User: What surface does this minibinder cover on its target, the single-stranded DNA-binding protein from Ruoffia?

Target: MNKAMYVGRIVRDVKRNKVGQNGRVVNNVIAINHYQKDANGERRADFIPFVAWNHLADLLHNYTAKGQQIAITGKMQSRKYTDSDNNDRYVIECLVEELTLLQSRDSDDSKQKQTDNNQVEQTQSADIQIDEESIRAVMN

Starting binder: NPYYSPEQREAWDAFMDVADQVPDDALLELINAFNAYRDSKRELFREYRRIAAGGENGPEIRELFKAMAIMFGYDEEEVEAELQ

This is the structural model for those sequences.
């Protein structure tokens, strides 16, 4: 079984790229602040690269921005890339299967993109307000 | 944020300001370095120096690494001293 679930914040500007005729992709990183302290008594962050395809890429592009909290589920996979010294390197990333938009409604209208807040707490029906229970099924 | 000290919250803000100024590969290499050497300060800083020397984004990589180290729980004064 290969299943991962993360709640965290997007760390880079969200960019959607085309792939082939109809494919779309978003690559980004989710930053996770661990609630539990480590062996040294410190709270720590983890950074998980992720990739989202097609409709999930569109949701990220249209409705999220850097710094916003999201929940993702998916499968962990190893991806190879060639660095600037022409050496092969590997990165472990999450292939996203489900996305839930959280917290984007935290009071702000910080005016960035069109990304709207995502908690239902104020019940702003405007955009895609998605509450914290993530019930989205994978479309694909 | 109740999960971060004040220093870590400042580091988070600094990280967010700089993360888009480095190439994707440099960010991934920094993530890999912290995953491999999180508790091995000497090896972590050796990896940072290799990554920072590998291109023209050294200043941005330095700031990003500093922010990440503080978020990972390193002491800010100790990080600054090692980066001098």
């Amino acid at each position: 079984m290969n299943k991962a679930m993360y709640v965290g914040r997007i760390v880079r500007d969200v960019k959607r790229n085309k792939v082939g005729q109809n494919g779309r992709v978003v690559n980004n990183v989710i930053a996770i602040n661990h609630y539990q302290k480590d062996a040294n008594g410190e709270r720590r962050a983890d950074f998980i690269p992720f990739v989202a395809w097609n409709h999930l890429a569109d949701l990220l592009h249209n409705y999220t921005a850097k710094g916003q909290q999201i929940a993702i589920t998916g499968k962990m996979q190893s991806r190879k890339y060639t660095d600037s010294d022409n050496n092969d390197r590997y990165v472990i990333e999450c292939l996203v299967e489900e996305l839930t938009l959280l917290q984007s409604r935290d009071s702000d209208d910080s005016k960035q993109k069109q990304t709207d807040n995502n908690q239902v707490e104020q019940t702003q029906s405007a955009d895609i307000q998605i509450d914290e229970e993530s019930i989205r099924a994978v479309m694909n | 944020n109740p999960y971060y000290s004040p220093e870590q919250r400042e580091a988070w803000d600094a990280f967010m300001d700089v993360a888009d100024q480095v190439p994707d590969d440099a960010l991934l290499e920094l993530i890999n370095a912290f995953n491999a050497y999180r508790d091995s300060k000497r090896e972590l800083f050796r990896e940072y120096r290799r990554i920072a020397a590998g291109g023209e984004n050294g200043p941005e990589i330095r700031e990003l690494f500093k922010a990440m180290a503080i978020m990972f729980g390193y002491d800010e004064e100790e990080v600054e001293a090692e980066l001098q």

Reply: It covers a set of strands and their adjoining loops, where hydrophobic and aromatic side chains lie among charged ones. Every structure and binding change here comes from computation, not from observation. Each mutant is compared with the working design, the best one so far.

User: Is there any binding benefit from p.Asn1Ala/p.Asp20Asn in the binder?

Reply: None; it's a predicted liability, so the starting binder stays. Position 1 has no steady contact either way. In helix 1, Asp20 forms salt bridges with the target's Arg12 and Lys66. Neutral Asn loses these while still hydrogen bonding to target Asp13, suggesting that the bridges outweigh any repulsion between the aspartates.

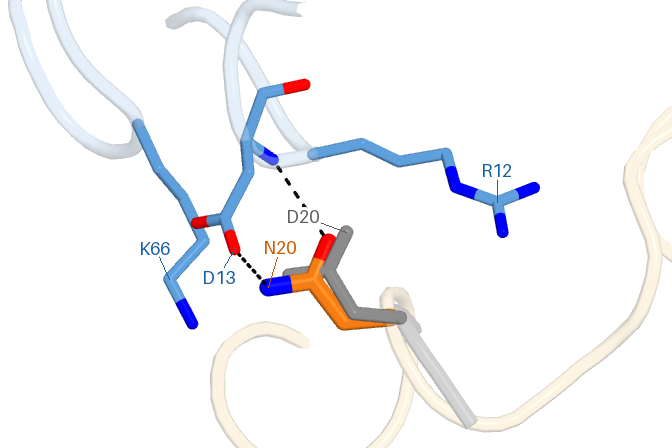
The p.Asp20Asn site, with the old side chain in gray, the new one in orange, and target Arg12, Asp13 and Lys66 in blue. Only one of the repeated predictions is pictured each time, with dashes for its possible hydrogen bonds; the description keeps to bonds found in a majority of the models.

User: How does p.Asp24Glu/p.Ser40Asn change affinity?

Reply: It's predicted to raise it, and this becomes the working design. In helix 2, Asp24 pairs with the target's Arg12, whereas the longer Glu reaches its Arg79. Binder loop position 40 makes no steady contact, so the new salt bridge is the likelier cause, though it isn't tested alone.

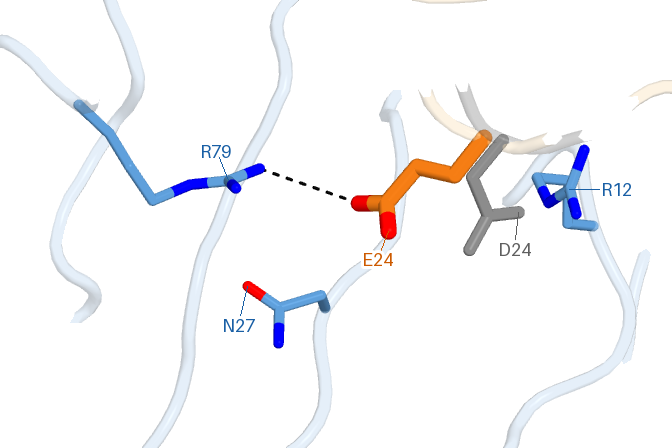
The p.Asp24Glu site with target Arg12, Asn27 and Arg79.

User: Is p.Ala19Tyr/p.Glu24Gln something I'd regret ordering, binding-wise?

Reply: Probably; predicted binding gets far worse, and the binder can't be placed reliably. Ala19 in helix 1 sits close enough for its backbone to hydrogen bond to target Arg12, so Tyr may crowd the site. Gln24 also lacks the charge to pair with target Arg79. Either could be responsible.

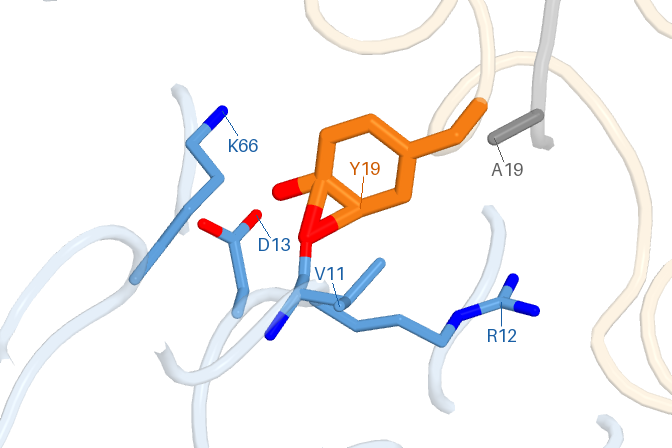
The p.Ala19Tyr site with target Val11, Arg12, Asp13 and Lys66.

User: True or false: compared with the working design, p.Phe15Tyr/p.Leu28Lys changes binding very little.

Reply: False; modelled binding deteriorates sharply, with no trustworthy placement. The binder's Phe15 rests against target Val11 and Phe47, and its Leu28 against target Pro49, Tyr81 and Val91. A hydroxyl or a charge could be costly to bury in such greasy surroundings.

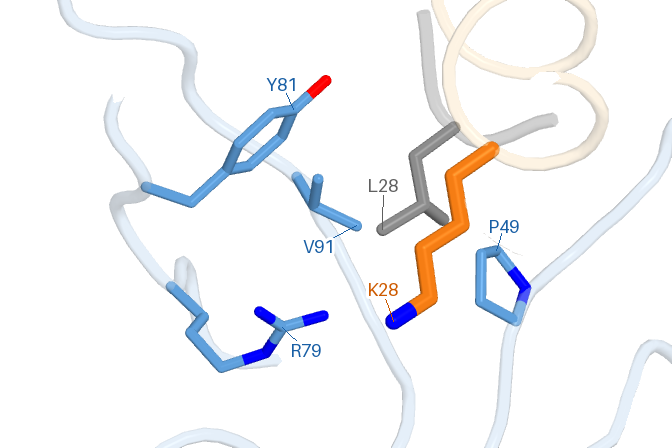
The p.Leu28Lys site with target Pro49, Arg79, Tyr81 and Val91.

User: Does binding gain anything from p.Leu27Ala/p.Ile51Val?

Reply: No, it's a large predicted liability. Leu27 in helix 2 lies against target Arg12, which Ala only grazes, and Val51 in helix 3 loses a faint contact with target Ser84. The binder's Glu24 salt bridge and Met71 backbone hydrogen bond also go, so the lost bulk may unsettle the wider fit.

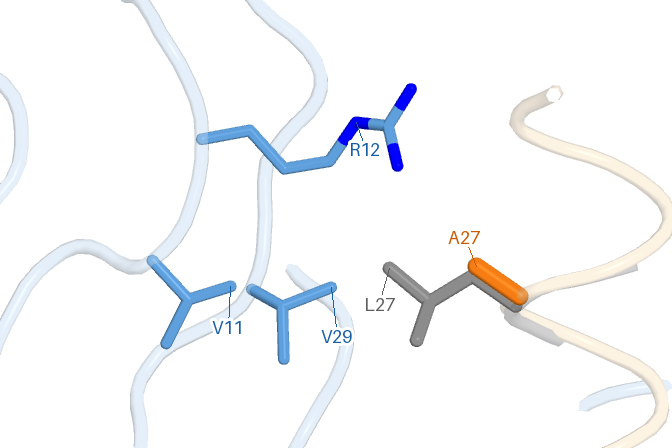
The p.Leu27Ala site with target Val11, Arg12 and Val29.

User: What does p.Gln8Glu/p.Gly73Ser do to affinity?

Reply: It lowers it, by prediction. Binder position 8 only brushes target Arg43 as either Gln or Glu. In a binder loop, Ser73 adds contact with target Glu42 and a hydrogen bond to the Arg43 backbone. These gains don't explain the decline.

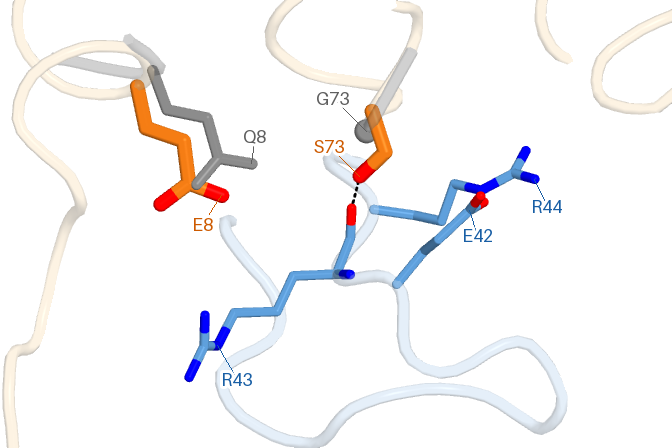
The p.Gly73Ser and p.Gln8Glu sites with target Glu42, Arg43 and Arg44.

User: Would I regret ordering p.Glu24Ile/p.Glu29Trp?

Reply: Probably; computed binding is much worse. Ile24 trades the salt bridge to target Arg79 for contact with Arg12. Glu29, also in helix 2, touches target Tyr81 and Asp83 and hydrogen bonds to Ser84, while Trp leans on Arg89 instead. The binder's Arg50 loses its bridges to target Asp83 and Asp85 too, so a polar network seems to unravel.

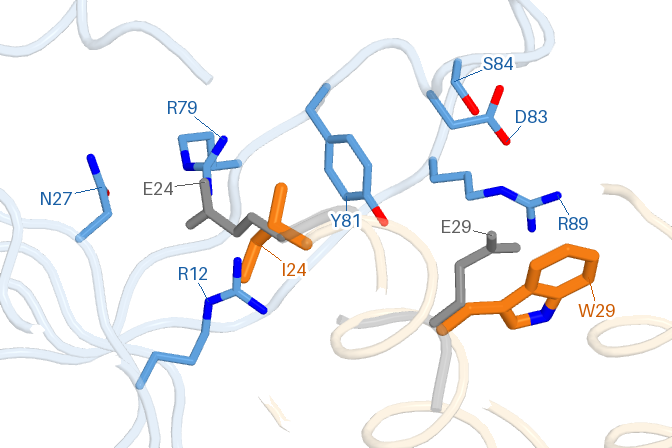
The p.Glu29Trp and p.Glu24Ile sites with target residues including Arg12, Arg79, Tyr81, Ser84 and Arg89.

User: True or false: p.Pro23Met/p.Asp25Glu makes little difference to binding.

Reply: False; predicted binding deteriorates. Binder position 23 still skims target Arg12, and position 25 still meets target Tyr81, so the contacts offer no explanation. Proline's rigidity may help just before helix 2, but that is conjecture.

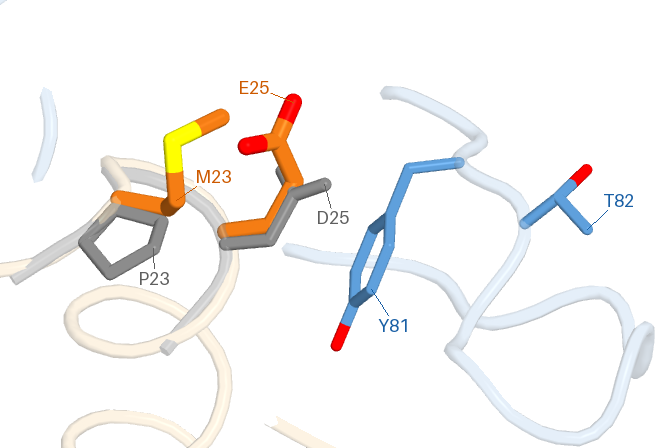
The p.Asp25Glu and p.Pro23Met sites with target Tyr81 and Thr82.

User: Any binding benefit from p.Tyr3Asn/p.Tyr4Trp?

Reply: No benefit and no harm are predicted, so the working design stays. In the binder's opening loop, Asn3 gives up most of the contact with target Tyr35, while Trp4 keeps touching target Asn33 and hydrogen bonds to it. The effects may cancel, or both may be small.

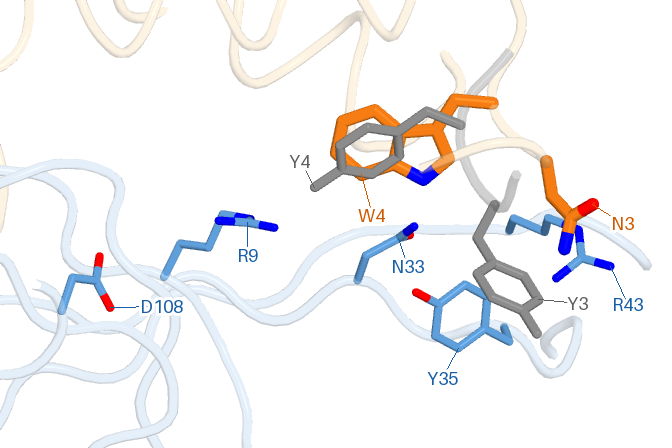
The p.Tyr3Asn and p.Tyr4Trp sites with target residues including Asn33, Tyr35 and Arg43.

User: How does p.Ala19Asp/p.Asp39Gln affect affinity?

Reply: It's expected to lower it greatly. Asp19 gains a salt bridge to target Lys66, but its neighbor Asp20 loses its contacts with target Arg12 and Asp13. In a binder loop, Gln39 forfeits a salt bridge to target Arg44 and a hydrogen bond to target Asn40. The new charge pair apparently can't compensate.

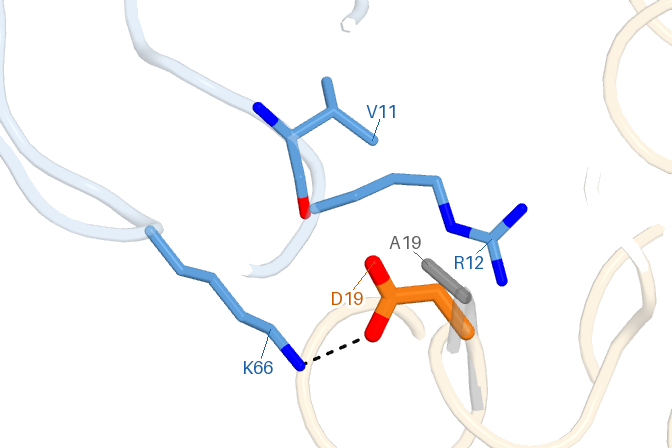
The p.Ala19Asp site with target Val11, Arg12 and Lys66.

User: Is p.Tyr4Leu/p.Asp25Pro an order I'd regret?

Reply: Not really; predicted binding is about the same, and the working design stands. Leu4 lets go of target Asn33, and Pro25 only grazes target Tyr81 and Thr82. The binder's Tyr3 and Gln8 gain hydrogen bonds to target Arg43, which may offset modest losses.

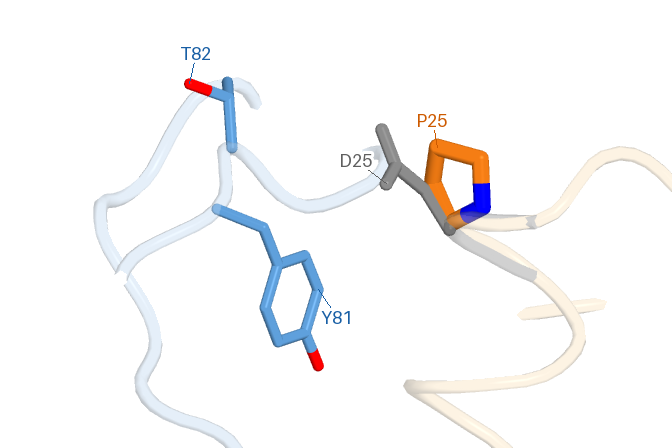
The p.Asp25Pro site with target Tyr81 and Thr82.

User: True or false: p.Val22Glu/p.Leu28Ile leaves binding nearly as it is.

Reply: False; computed binding falls steeply, and no dependable complex emerges. The binder's Val22 hydrogen bonds through its backbone to target Arg12, and Glu might disturb that loop. Ile28 stays hydrophobic but branches nearer the backbone, perhaps fitting target Pro49, Tyr81 and Val91 poorly. Their effects can't be separated.

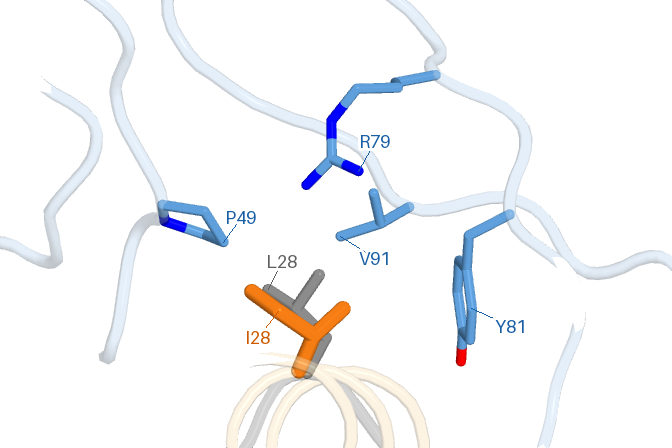
The p.Leu28Ile site with target Pro49, Arg79, Tyr81 and Val91.

User: Does p.Leu28Asn/p.Met71His offer a binding benefit?

Reply: None; it's a severe predicted liability, leaving the binder's position uncertain. Met71 in helix 4 covers target Ala45 and Phe47 and shares a backbone hydrogen bond with Ala45. Both His there and Asn in place of Leu28 put polar groups on hydrophobic patches, a plausible reason.

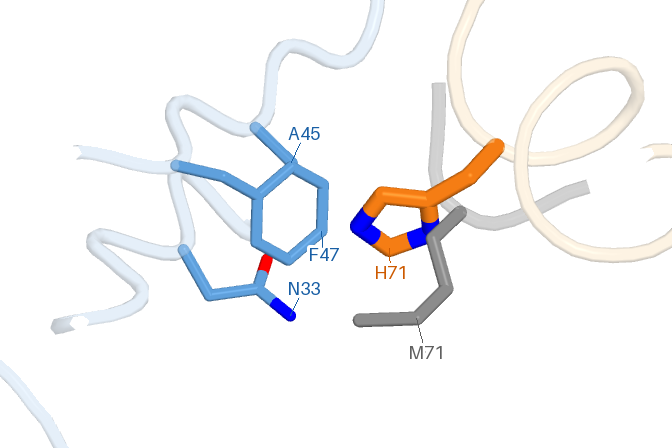
The p.Met71His site with target Asn33, Ala45 and Phe47.

User: How does affinity respond to p.Glu29Asp/p.Phe72Leu?

Reply: It's predicted to rise, making this the working design. The shorter Asp29 keeps its hydrogen bonding to target Ser84 and extends it to Tyr81, despite remaining near the like-charged Asp83. Leu72 in helix 4 covers target Ala45 and Phe47 as Phe does. Better polar geometry may be the reason, but neither substitution is isolated.

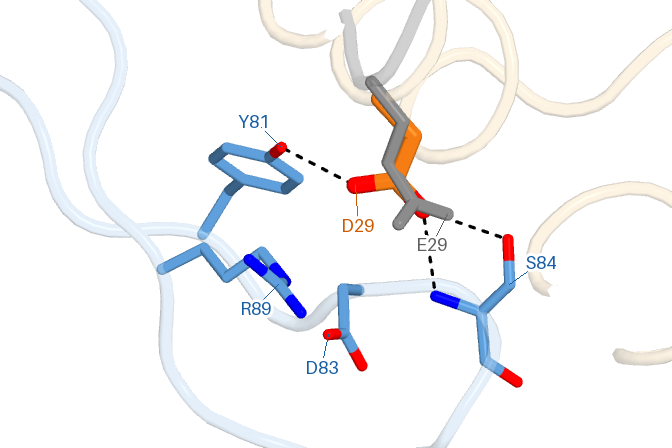
The p.Glu29Asp site with target Tyr81, Asp83, Ser84 and Arg89.

User: Would ordering p.Asn1Ser/p.Leu72Ser be a cause for regret?

Reply: Not really; modelled binding is essentially unchanged, so the working design is kept. Binder position 1 remains free of steady contacts. Ser72 only brushes target Arg43, Arg44 and Ala45 and leaves Phe47, which suggests that Leu72's packing contributes little.

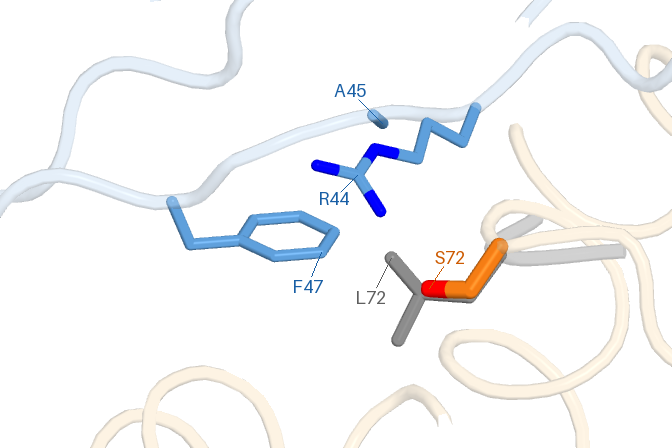
The p.Leu72Ser site with target Arg44, Ala45 and Phe47.

User: True or false: p.Asn1Ser/p.Phe15Leu hardly alters binding.

Reply: False; predicted binding improves, and this becomes the working design. Leu15 in helix 1 keeps the contact with target Phe47 and gives up Val11, which the binder's Trp12 now covers. Since Ser1 has no steady contact and also appears in the preceding neutral mutant, repacking around the smaller Leu is the likelier cause.

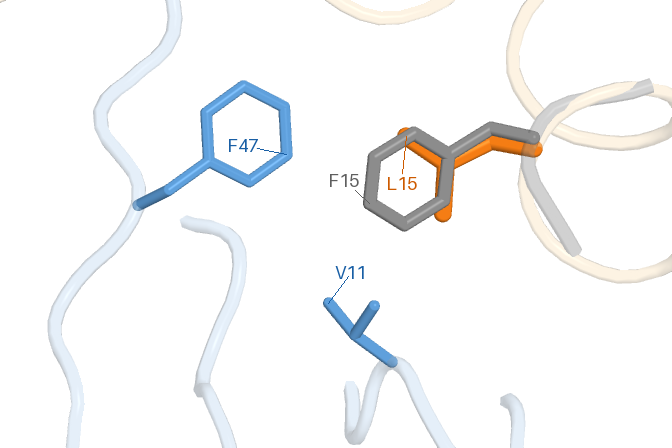
The p.Phe15Leu site with target Val11 and Phe47.

User: Is there a binding benefit in p.Gly55Tyr/p.Leu72Ser?

Reply: Neither benefit nor harm is predicted, so it isn't carried forward. In a binder loop, Tyr55 makes new contact with target Ser84, but the binder's Asp29 loses contact with Asp83 and the Ser84 backbone. Ser72 again loosens the packing against target Ala45 and Phe47 without an evident net cost.

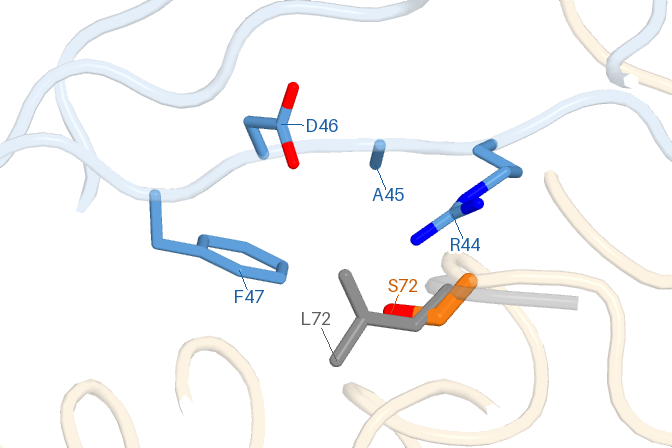
The p.Leu72Ser site with target Arg44, Ala45, Asp46 and Phe47.

User: How does p.Leu28Phe/p.Met68Ile change affinity?

Reply: It's predicted to lower it. Phe28 keeps Leu's partners and also meets target Arg79, while the binder's Glu24 loses its bridge to that arginine and its Ile31 leaves target Pro49. Ile68 in helix 4 still touches target Phe47. The larger ring may be displacing its neighbors.

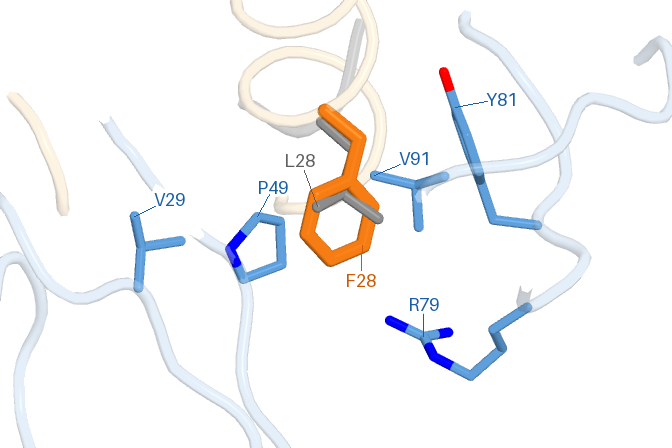
The p.Leu28Phe site with target Val29, Pro49, Arg79, Tyr81 and Val91.

User: Which design comes out best overall?

Reply: The one carrying p.Asn1Ser/p.Phe15Leu/p.Asp24Glu/p.Glu29Asp/p.Ser40Asn/p.Phe72Leu. It's predicted to bind far better than the start, with a confidently modelled interface.

Final binder: SPYYSPEQREAWDALMDVADQVPEDALLDLINAFNAYRDNKRELFREYRRIAAGGENGPEIRELFKAMAIMLGYDEEEVEAELQ

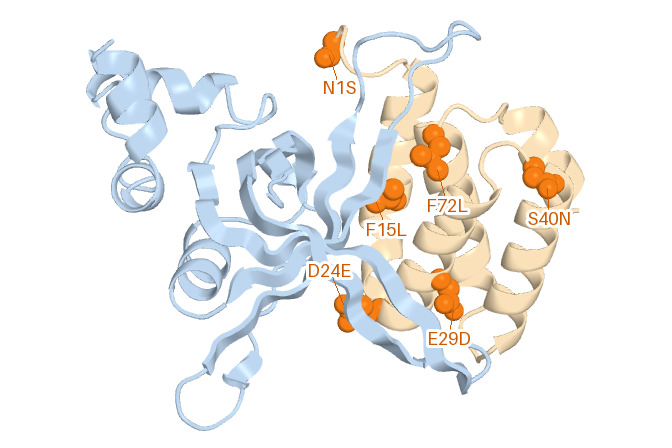
The whole final complex, with the target in pale blue, the binder in pale orange, and side chains that differ from the start as orange spheres.

User: What does this target want from a binder?

Reply: The predictions favor a snug hydrophobic center bordered by well-placed charges, although paired substitutions leave individual contributions uncertain. The binder's Leu15, Ile31, Met68 and Met71 gather around target Phe47, Trp12 covers target Val11, and Leu27 lies against target Arg12 and Val29. Leu28 looks especially particular about its patch of target Pro49, Tyr81 and Val91, since every mutant replacing it fares worse.

Around that center, the predictions favor acidic binder residues: Asp20 by target Arg12 and Lys66, Glu24 reaching target Arg79, Asp39 facing target Arg44, and Asp29 hydrogen bonding to target Tyr81 and Ser84. The binder's Arg50 complements target Asp83 and Asp85, while binder positions 3, 4 and 72 appear tolerant.

They disfavor neutralizing those acids, putting polar groups in the center, shrinking Leu27 or enlarging Ala19. Above all, they discourage adding a contact that displaces established ones nearby.